The target is methylated-DNA--protein-cysteine methyltransferase from Candidatus Peregrinibacteria.

Target sequence: MPITLLKSHIETPIGYLEVSGTEQGITSITFLDEKPDTVQSDNVHRDVVSQLNEYFDGKRTAFHSLQLSYPATEFQIQVWDTLMNVPFGETISYGELAKRSGHNGAARAVGTAMNVNPLPLIIPCHRVLPADRSLGDYAFGAERKRWLLEHEASHRSTSSGSKKVM

Starting binder: RLKFEELRKALGWSREEAIFFVNYYLALKSGEIEGFEKNPLYHELKELYEKAREKFSEEDFDELIEYLESQ

Structure prediction before any mutation:
Amino acid sequence: MPITLLKSHIETPIGYLEVSGTEQGITSITFLDEKPDTVQSDNVHRDVVSQLNEYFDGKRTAFHSLQLSYPATEFQIQVWDTLMNVPFGETISYGELAKRSGHNGAARAVGTAMNVNPLPLIIPCHRVLPADRSLGDYAFGAERKRWLLEHEASHRSTSSGSKKVM
Amino acid sequence: RLKFEELRKALGWSREEAIFFVNYYLALKSGEIEGFEKNPLYHELKELYEKAREKFSEEDFDELIEYLESQ
């Protein structure tokens, strides 16, 4: 293989994440089914790992200044970039995401883009729900989707306006 | 009808490899392969596609896309 993939692992409340990429950027994030045989930590992806840890600690509501390098079609880029603007603790329907991304009426194709999202969390496909507001499907299981939505709901006021006094 | 997990099992693929495959196939279908040729993972994407074609037809891949869209 002409390109060496660098890997970092993050233990989270809903399983281990594997962050993969090159020195040019992150190519994928995935939840592992089991703890990896060897927990890795590469230096190139430290910023991404730090931001993901802060997210799971409830201290971060948005990701910034990330180097991303994943294969995508123009349609996928348009949908995923639009989805990245859906704030922490909010949700959007498949149809509205299609509309906002410039693809009105393409809710089914948007669903495919959610299923093949290479960068869950950074591209927040867990925030996309069916129009009836049911939980719907998630590439990493309904339990993880529920956890993420509840996590964001419970930390919304703490993260935004962190100096507020109640 | 070919399902995402059946593809993975038949080829012994991780979820990441299956996602890369689907995204590569979508680029082939859309005529956007030029952007993928610059991706540092291009050879791996092409190898994934070629391995899948040993067991499945493009009609099978189209059925997989329809399945993903119905979810």
């Amino acid at each position: 293989m002409p390109i060496t993939l660098l890997k970092s692992h993050i233990e989270t409340p809903i399983g281990y994440l594997e962050v993969s990429g090159t020195e040019q950027g992150i190519t994928s994030i995935t939840f592992l089914d089991e703890k990896p045989d060897t927990v890795q930590s590469d230096n190139v992806h430290r910023d991404v790992v730090s931001q993901l840890n802060e997210y799971f600690d409830g201290k971060r509501t948005a990701f910034h200044s990330l180097q991303l390098s994943y294969p995508a079609t123009e349609f996928q880029i348009q949908v995923w970039d639009t989805l990245m603007n859906v704030p922490f603790g909010e949700t959007i329907s498949y149809g509205e995401l299609a509309k906002r991304s410039g693809h009105n009426g393409a809710a089914r194709a948007v669903g495919t883009a959610m299923n093949v999202n290479p960068l869950p969390l950074i591209i927040p496909c867990h925030r996309v729900l069916p129009a009836d507001r049911s939980l719907g499907d998630y590439a990493f299981g309904a339990e993880r989707k529920r956890w993420l939505l509840e996590h964001e709901a419970s930390h919304r006021s703490t993260s935004s306006g962190s100096k507020k006094v109640m | 009808r070919l399902k995402f997990e059946e593809l993975r099992k038949a080829l012994g693929w991780s979820r990441e490899e299956a996602i890369f495959f689907v995204n590569y196939y979508l680029a082939l279908k859309s005529g956007e392969i030029e952007g993928f040729e610059k991706n540092p993972l291009y050879h791996e994407l092409k190898e994934l596609y070629e391995k899948a074609r040993e067991k499945f037809s493009e009609e099978d891949f189209d059925e997989l896309i329809e399945y993903l869209e119905s979810q």

Nothing here was measured in a lab: the structures and all effects on binding are a model's predictions.

## Round 1: Helices 2 and 4

R15Y+F20K+L26F+E69K is applied to the starting binder. Arg15 hydrogen-bonds to the target's Asn115 backbone and rests against its Phe140. Phe20 sits on target Pro71, Leu26 grazes the surface, and Glu69 meets target Arg108 and Thr112.

The combination is predicted to impair binding severely. No reliable bound arrangement emerges, so the contacts cannot show which replacement is responsible. The starting binder remains the current lead.

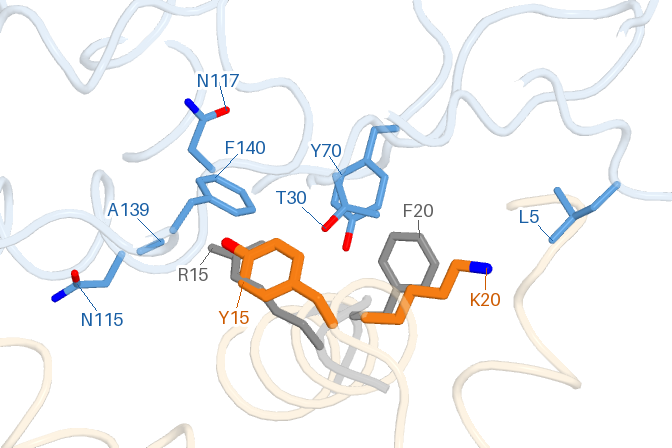
R15Y and F20K, with old side chains in gray, new ones in orange, and target residues including Tyr70, Asn115 and Phe140 in blue. These views use one predicted model apiece and draw its polar contacts as dashes; only those that persist from model to model count as bonds in the text.

## Round 2: A loop glutamate

E32F replaces a binder glutamate that touches target Thr73 and hydrogen-bonds to the backbone of target Glu74, close to that residue's negative charge.

This replacement is predicted to impair binding greatly and is dropped. The model cannot place the variant with confidence. Relieving repulsion sounds attractive, but phenylalanine cannot accept the hydrogen bond, which probably matters more.

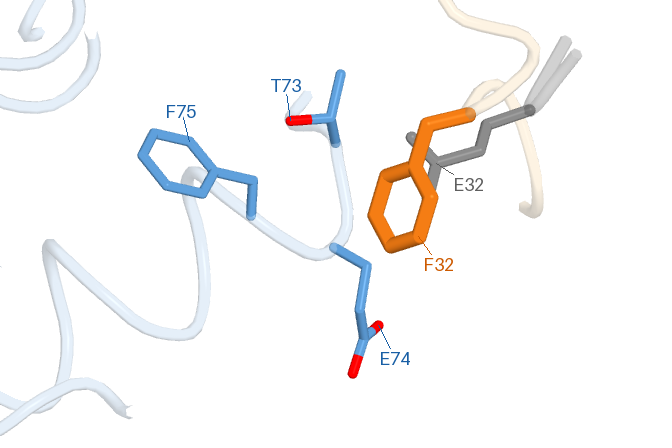
E32F laid onto the earlier design's pose, beside target Thr73, Glu74 and Phe75.

## Round 3: A proline in helix 3

P40E changes a binder proline that only brushes target Ile3, Gln24 and Ser69.

Binding is predicted to improve greatly, and the variant becomes the current lead. Glu40 lies against target Ile3, Thr22 and Gln24 and hydrogen-bonds to Thr22. The likely reason is reach: a longer side chain brings a carboxylate to a polar partner that proline could not engage.

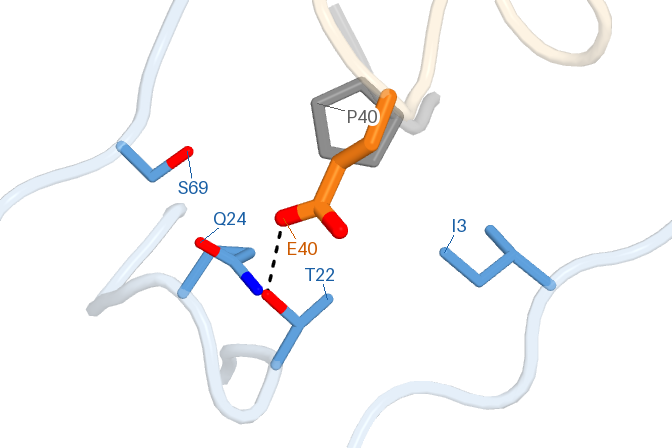
P40E with target Ile3, Thr22, Gln24 and Ser69.

## Round 4: Position 40 again

E40I puts a hydrophobic side chain in place of the new glutamate, which bonds to target Thr22 and touches its neighbours Ile3 and Gln24.

The change is predicted to impair binding sharply, so Glu40 stays. Ile40 reaches only target Gln24, and a new hydrogen bond from binder Glu16 to target Thr27 does not compensate. Glutamate's benefit thus seems to come from its own contacts, beyond simply removing proline.

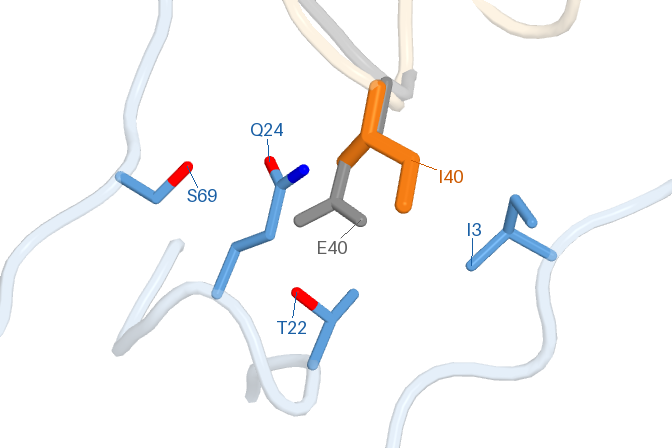
E40I among target Ile3, Thr22, Gln24 and Ser69.

## Round 5: Across the interface

I19F+F20Y+E32M+L68I alters widely spaced binder sites. Ile19 rests on target Val116, Phe20 on target Thr27, and Glu32 bonds to the target's Glu74 backbone. Leu68 contacts target Thr112 and Asn115.

Together they are predicted to impair binding badly, and none is kept. There is no trustworthy complex to inspect. Losing Glu32 is a plausible contributor given round 2, though the others may also matter.

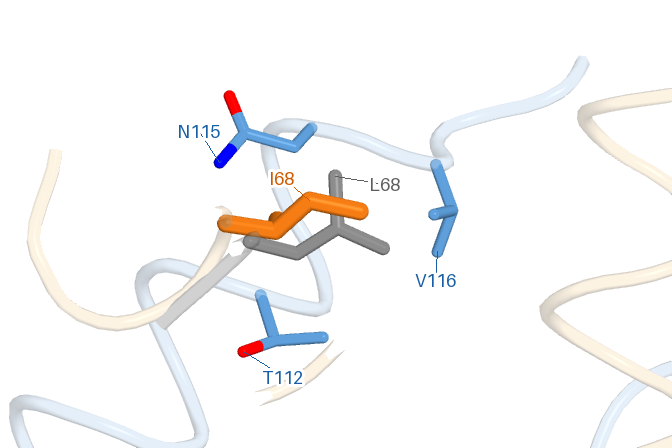
L68I near target Thr112, Asn115 and Val116.

## Round 6: Around target Thr27 and Pro71

In F20Q+N39Y+L41I, the outgoing binder residues share one patch: Phe20 touches target Thr27, Asn39 target Pro71, and Leu41 target Ile3 and Thr27.

The set is predicted to improve binding and is carried forward. Tyr39 spreads over target Ser69, Tyr70 and Pro71, Ile41 bridges target Thr27 and Pro71, and Gln20 has no stable partner yet. Broader coverage of the proline-containing loop may explain the gain, but no replacement is tested alone.

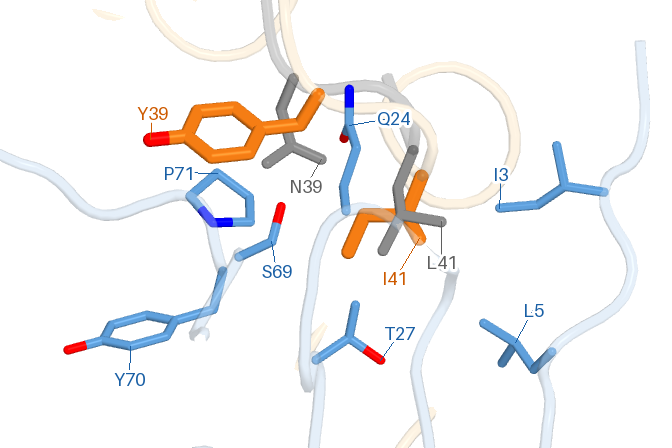
L41I and N39Y with target residues including Thr27, Ser69, Tyr70 and Pro71.

## Round 7: Smaller side chains

R15K+I19T+Y39F trims the binder. Arg15 bonds to the target's Asn115 backbone and touches its Ala139 and Phe140, Ile19 meets target Val116, and Tyr39 covers target Ser69 through Pro71.

The model predicts impaired binding, and the current lead stands. Lys15 bonds to the target's Ala139 backbone instead, while Thr19 and Phe39 keep the same partners. Polar threonine may suit the hydrophobic valine less well, but the effects cannot be separated.

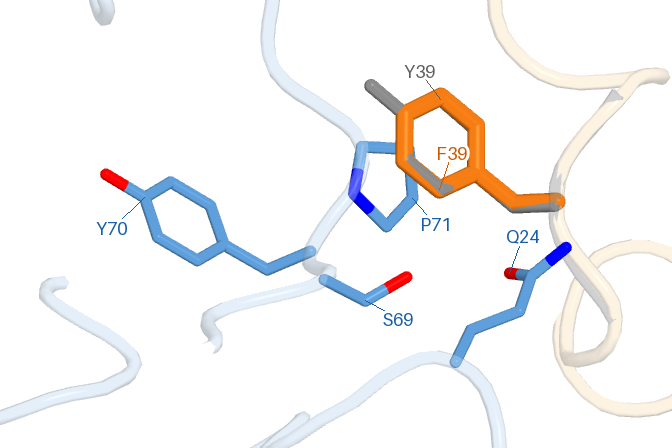
Y39F beside target Gln24, Ser69, Tyr70 and Pro71.

## Round 8: The loop into helix 3

F36M+Y39F+I41L changes binder residues that all touch target Pro71. Phe36 also meets target Ala72, and Ile41 target Thr27.

These modest-looking swaps are predicted to impair binding greatly and are discarded. Met36 and Phe39 retain their partners, but Leu41 loses target Pro71, and binder Asn23 loses a bond to the target's Val116 backbone. Exact shape may matter here as much as hydrophobicity.

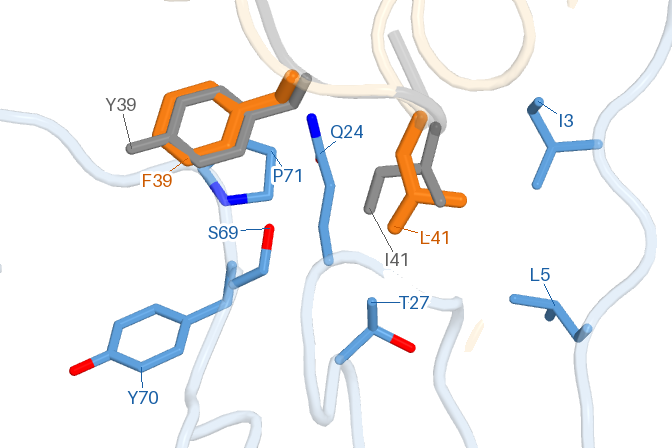
Y39F and I41L with target residues including Thr27, Tyr70 and Pro71.

## Round 9: A ring at position 19

I19Y enlarges the binder isoleucine that sits on target Val116.

Predicted binding is strongly impaired, so Ile19 remains. Tyr19 reaches further, touching target Asn115, Val116 and Ala139. However, binder Arg15 and Leu68 lose contacts with target Asn115, and binder Glu69 loses its backbone bond to target Thr112. The bulky ring probably makes room at its neighbours' expense.

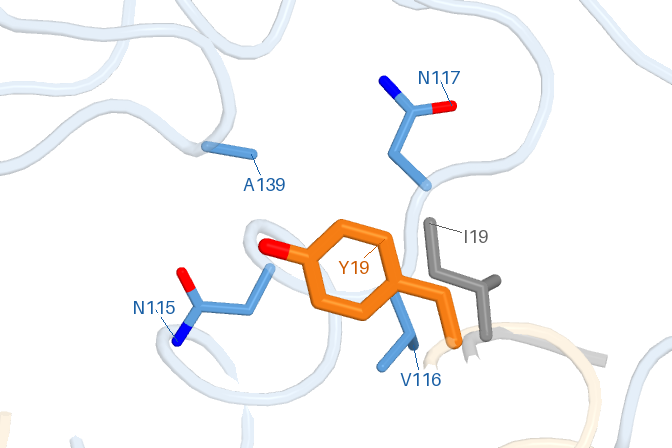
I19Y against target Asn115, Val116, Asn117 and Ala139.

## Round 10: Mostly helix 3

L26I+E44Y+L45Q+Y49F comes next. Binder Glu44 lies against target Pro2 and Ile3, bonding to the latter's backbone. Binder Leu26 and Leu45 only skim the target, and Tyr49 makes no lasting contact.

The combination is predicted to improve binding and becomes the current lead. Ile26 now reaches target Val116 and Tyr44 rests on target Leu5, while Gln45 and Phe49 stay peripheral. Binder Lys38 and Glu47 pick up target Gln24 and Pro2 respectively, although helix 4 loses some packing. The new hydrophobic contacts plausibly help, but the credit belongs to the group.

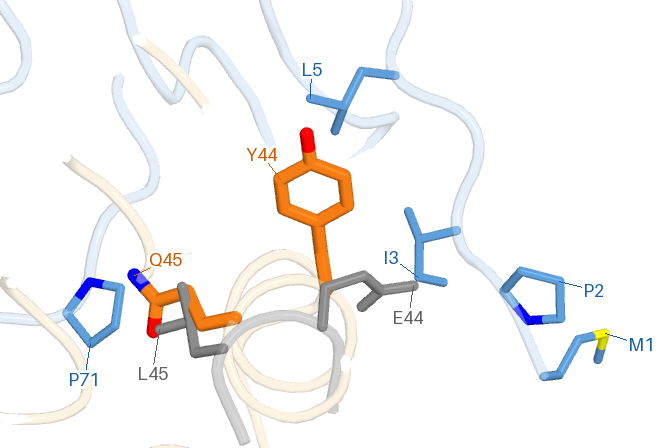
E44Y and L45Q with target residues including Pro2, Ile3, Leu5 and Pro71.

## Round 11: Acid to amide

E69Q neutralizes a binder glutamate that now only grazes target Arg108 and Thr112.

Binding is predicted to be essentially unchanged, and the current lead keeps Glu69. Gln69 settles against target Thr112 with a backbone hydrogen bond. The charge at this edge appears to matter little.

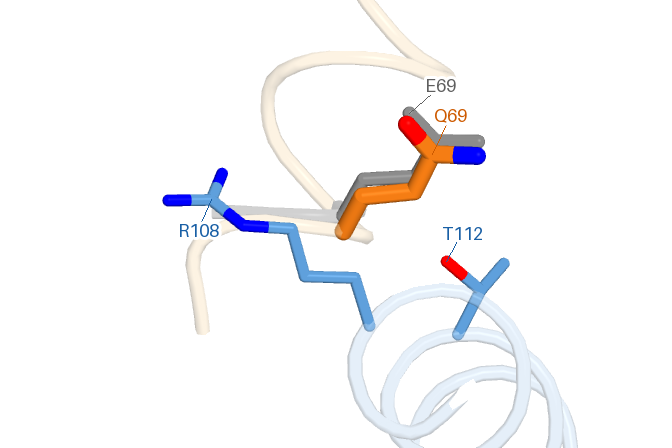
E69Q beside target Arg108 and Thr112.

## Round 12: Helices 1 and 2

In R8Y+R15K+V22M+I26L, binder Arg8 starts out brushing target Asp33, Arg15 engages target Asn115 and Phe140, and Val22 and Ile26 both touch target Val116.

This set is predicted to impair binding and is left behind. Tyr8 finds no stable partner, Lys15 again switches to the target's Ala139 backbone, and Met22 and Leu26 stay on the valine. Binder Leu68 loses its backbone bond to target Asn115. A looser hold around that asparagine is one possible cause.

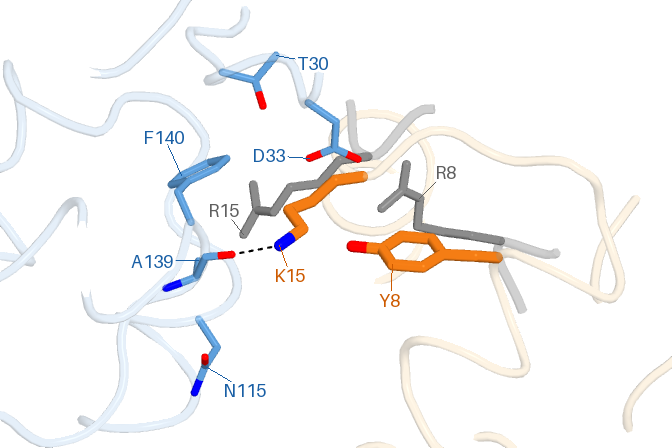
R15K and R8Y with target residues including Asp33, Asn115, Ala139 and Phe140.

## Round 13: Leucines and a glycine

F36L+I41L+Y44G replaces binder Phe36 and Ile41, both on target Pro71, and Tyr44, on target Leu5.

The prediction is greatly impaired binding, so the current lead is retained. Both leucines keep the existing partners, but Gly44 loses touch, and binder Arg15, Asn23 and Ile26 lose contacts at target Asn115 and Val116. Glycine offers no side chain and tends to destabilize helices, which may contribute. Since Leu41 reaches target Pro71 here, losing that contact cannot explain both this result and round 8.

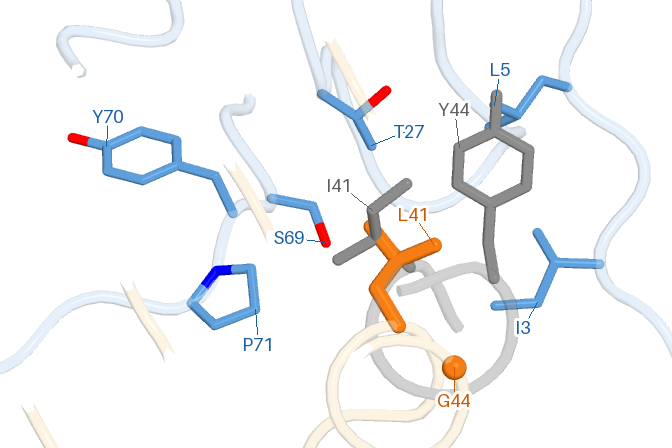
I41L and Y44G with target residues including Leu5, Thr27 and Pro71.

## Round 14: Aspartates and a valine

R8D+N23D+I26V changes the binder's peripheral Arg8, near target Asp33, along with Asn23 and Ile26, which touch target Val116. Asn23 also hydrogen-bonds to that valine's backbone and to target Gln76.

The variant is predicted to impair binding heavily and is not adopted. Its placement on the target is uncertain. Aspartate lacks asparagine's hydrogen-bond donor and would put a charge beside a hydrophobic residue, making N23D a reasonable but unproven suspect.

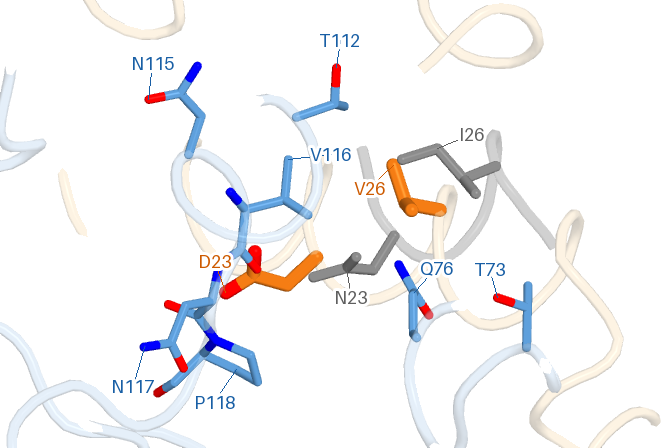
N23D and I26V laid onto the earlier design's pose, with target residues including Gln76 and Val116.

## Round 15: Along helix 2

R15H+I26L+S30A revisits binder Arg15, at target Asn115 and Phe140, and Ile26, at target Val116. Binder Ser30 just reaches target Thr73.

Predicted binding holds about steady, and the current lead stays. His15 keeps target Phe140 but not the Asn115 bond, while Leu26 and Ala30 behave like their predecessors. New hydrogen bonds from binder Gln45 and Glu69 to target Tyr70 and Thr112 may compensate. Either way, the arginine's bond looks dispensable in this setting.

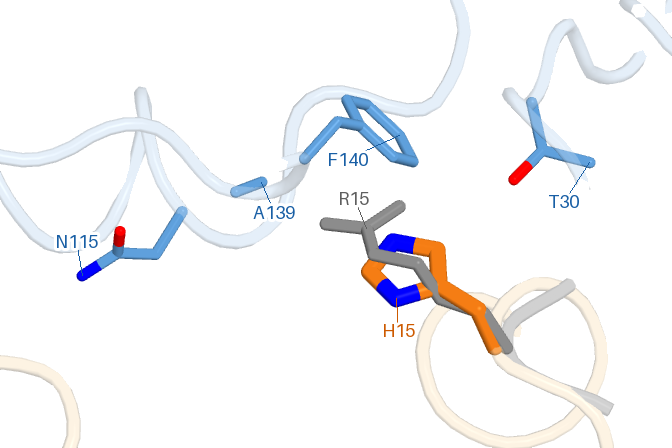
R15H among target Thr30, Asn115, Ala139 and Phe140.

## Round 16: Glutamates and a leucine

E16R+E32Y+E40D+L68Y spans the binder. Glu16 lightly touches the surface around target Ser28, Glu32 bonds to the target's Glu74 backbone, Glu40 bonds to target Thr22, and Leu68 makes a backbone bond to target Asn115.

These replacements are predicted to impair binding severely and are rejected. Arg16 forms a salt bridge with target Glu18 but approaches the positive target Lys7, and Tyr68 adds packing. Tyr32 and Asp40 lose the bonds to target Glu74 and Thr22. Rounds 2 and 4 suggest that those losses outweigh the additions.

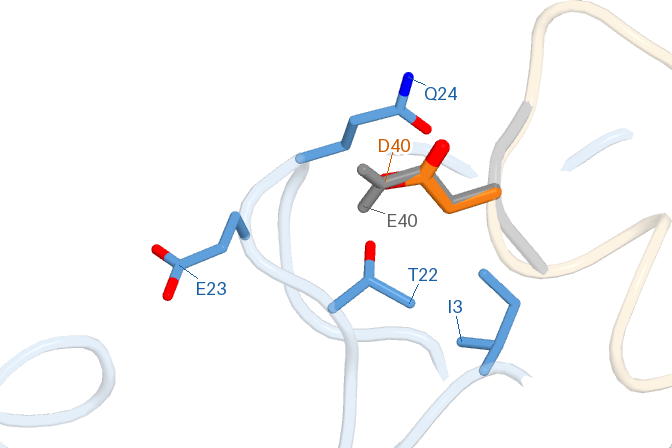
E40D with target Ile3, Thr22, Glu23 and Gln24.

## What this target wants

The best design overall is the one from round 10, carrying P40E, F20Q+N39Y+L41I and L26I+E44Y+L45Q+Y49F. Together, these are predicted to improve binding greatly over the start, with a confidently modelled interface.

Final binder: RLKFEELRKALGWSREEAIQFVNYYIALKSGEIEGFEKYEIYHYQKELFEKAREKFSEEDFDELIEYLESQ

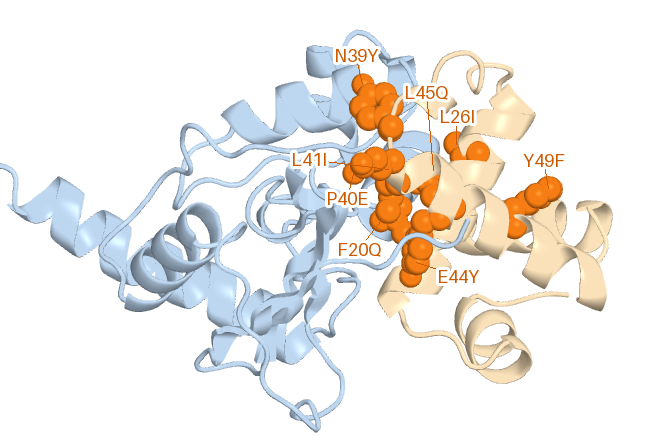
The whole final complex, with the target in pale blue, the binder in pale orange and side chains that differ from the start as orange spheres.

The predictions most clearly favor glutamates at binder positions 32 and 40, hydrogen-bonded to the target's Glu74 backbone and Thr22 respectively. Single replacements support both.

Around target Val116, they favor compact hydrophobic side chains at binder positions 19, 22 and 26, with Asn23 supplying a neutral amide. At target Pro71, they favor the binder's aromatic Phe36 and Tyr39 with branched Ile41, while Tyr44 covers target Leu5. Binder position 15 should reach target Phe140, as arginine and histidine do, although both lysine-containing variants fare worse despite that contact. These preferences rest mostly on grouped replacements and are less certain. Binder position 69 accepts either acid or amide.

The predictions argue against hydrophobic substitutes for Glu32 or Glu40 and against a large ring at position 19. More tentatively, they disfavor aspartate at 23 or 40, leucine at 41 and glycine at 44. Overall, they favor extending the binder's loosely engaged positions while preserving the fit of its established anchors.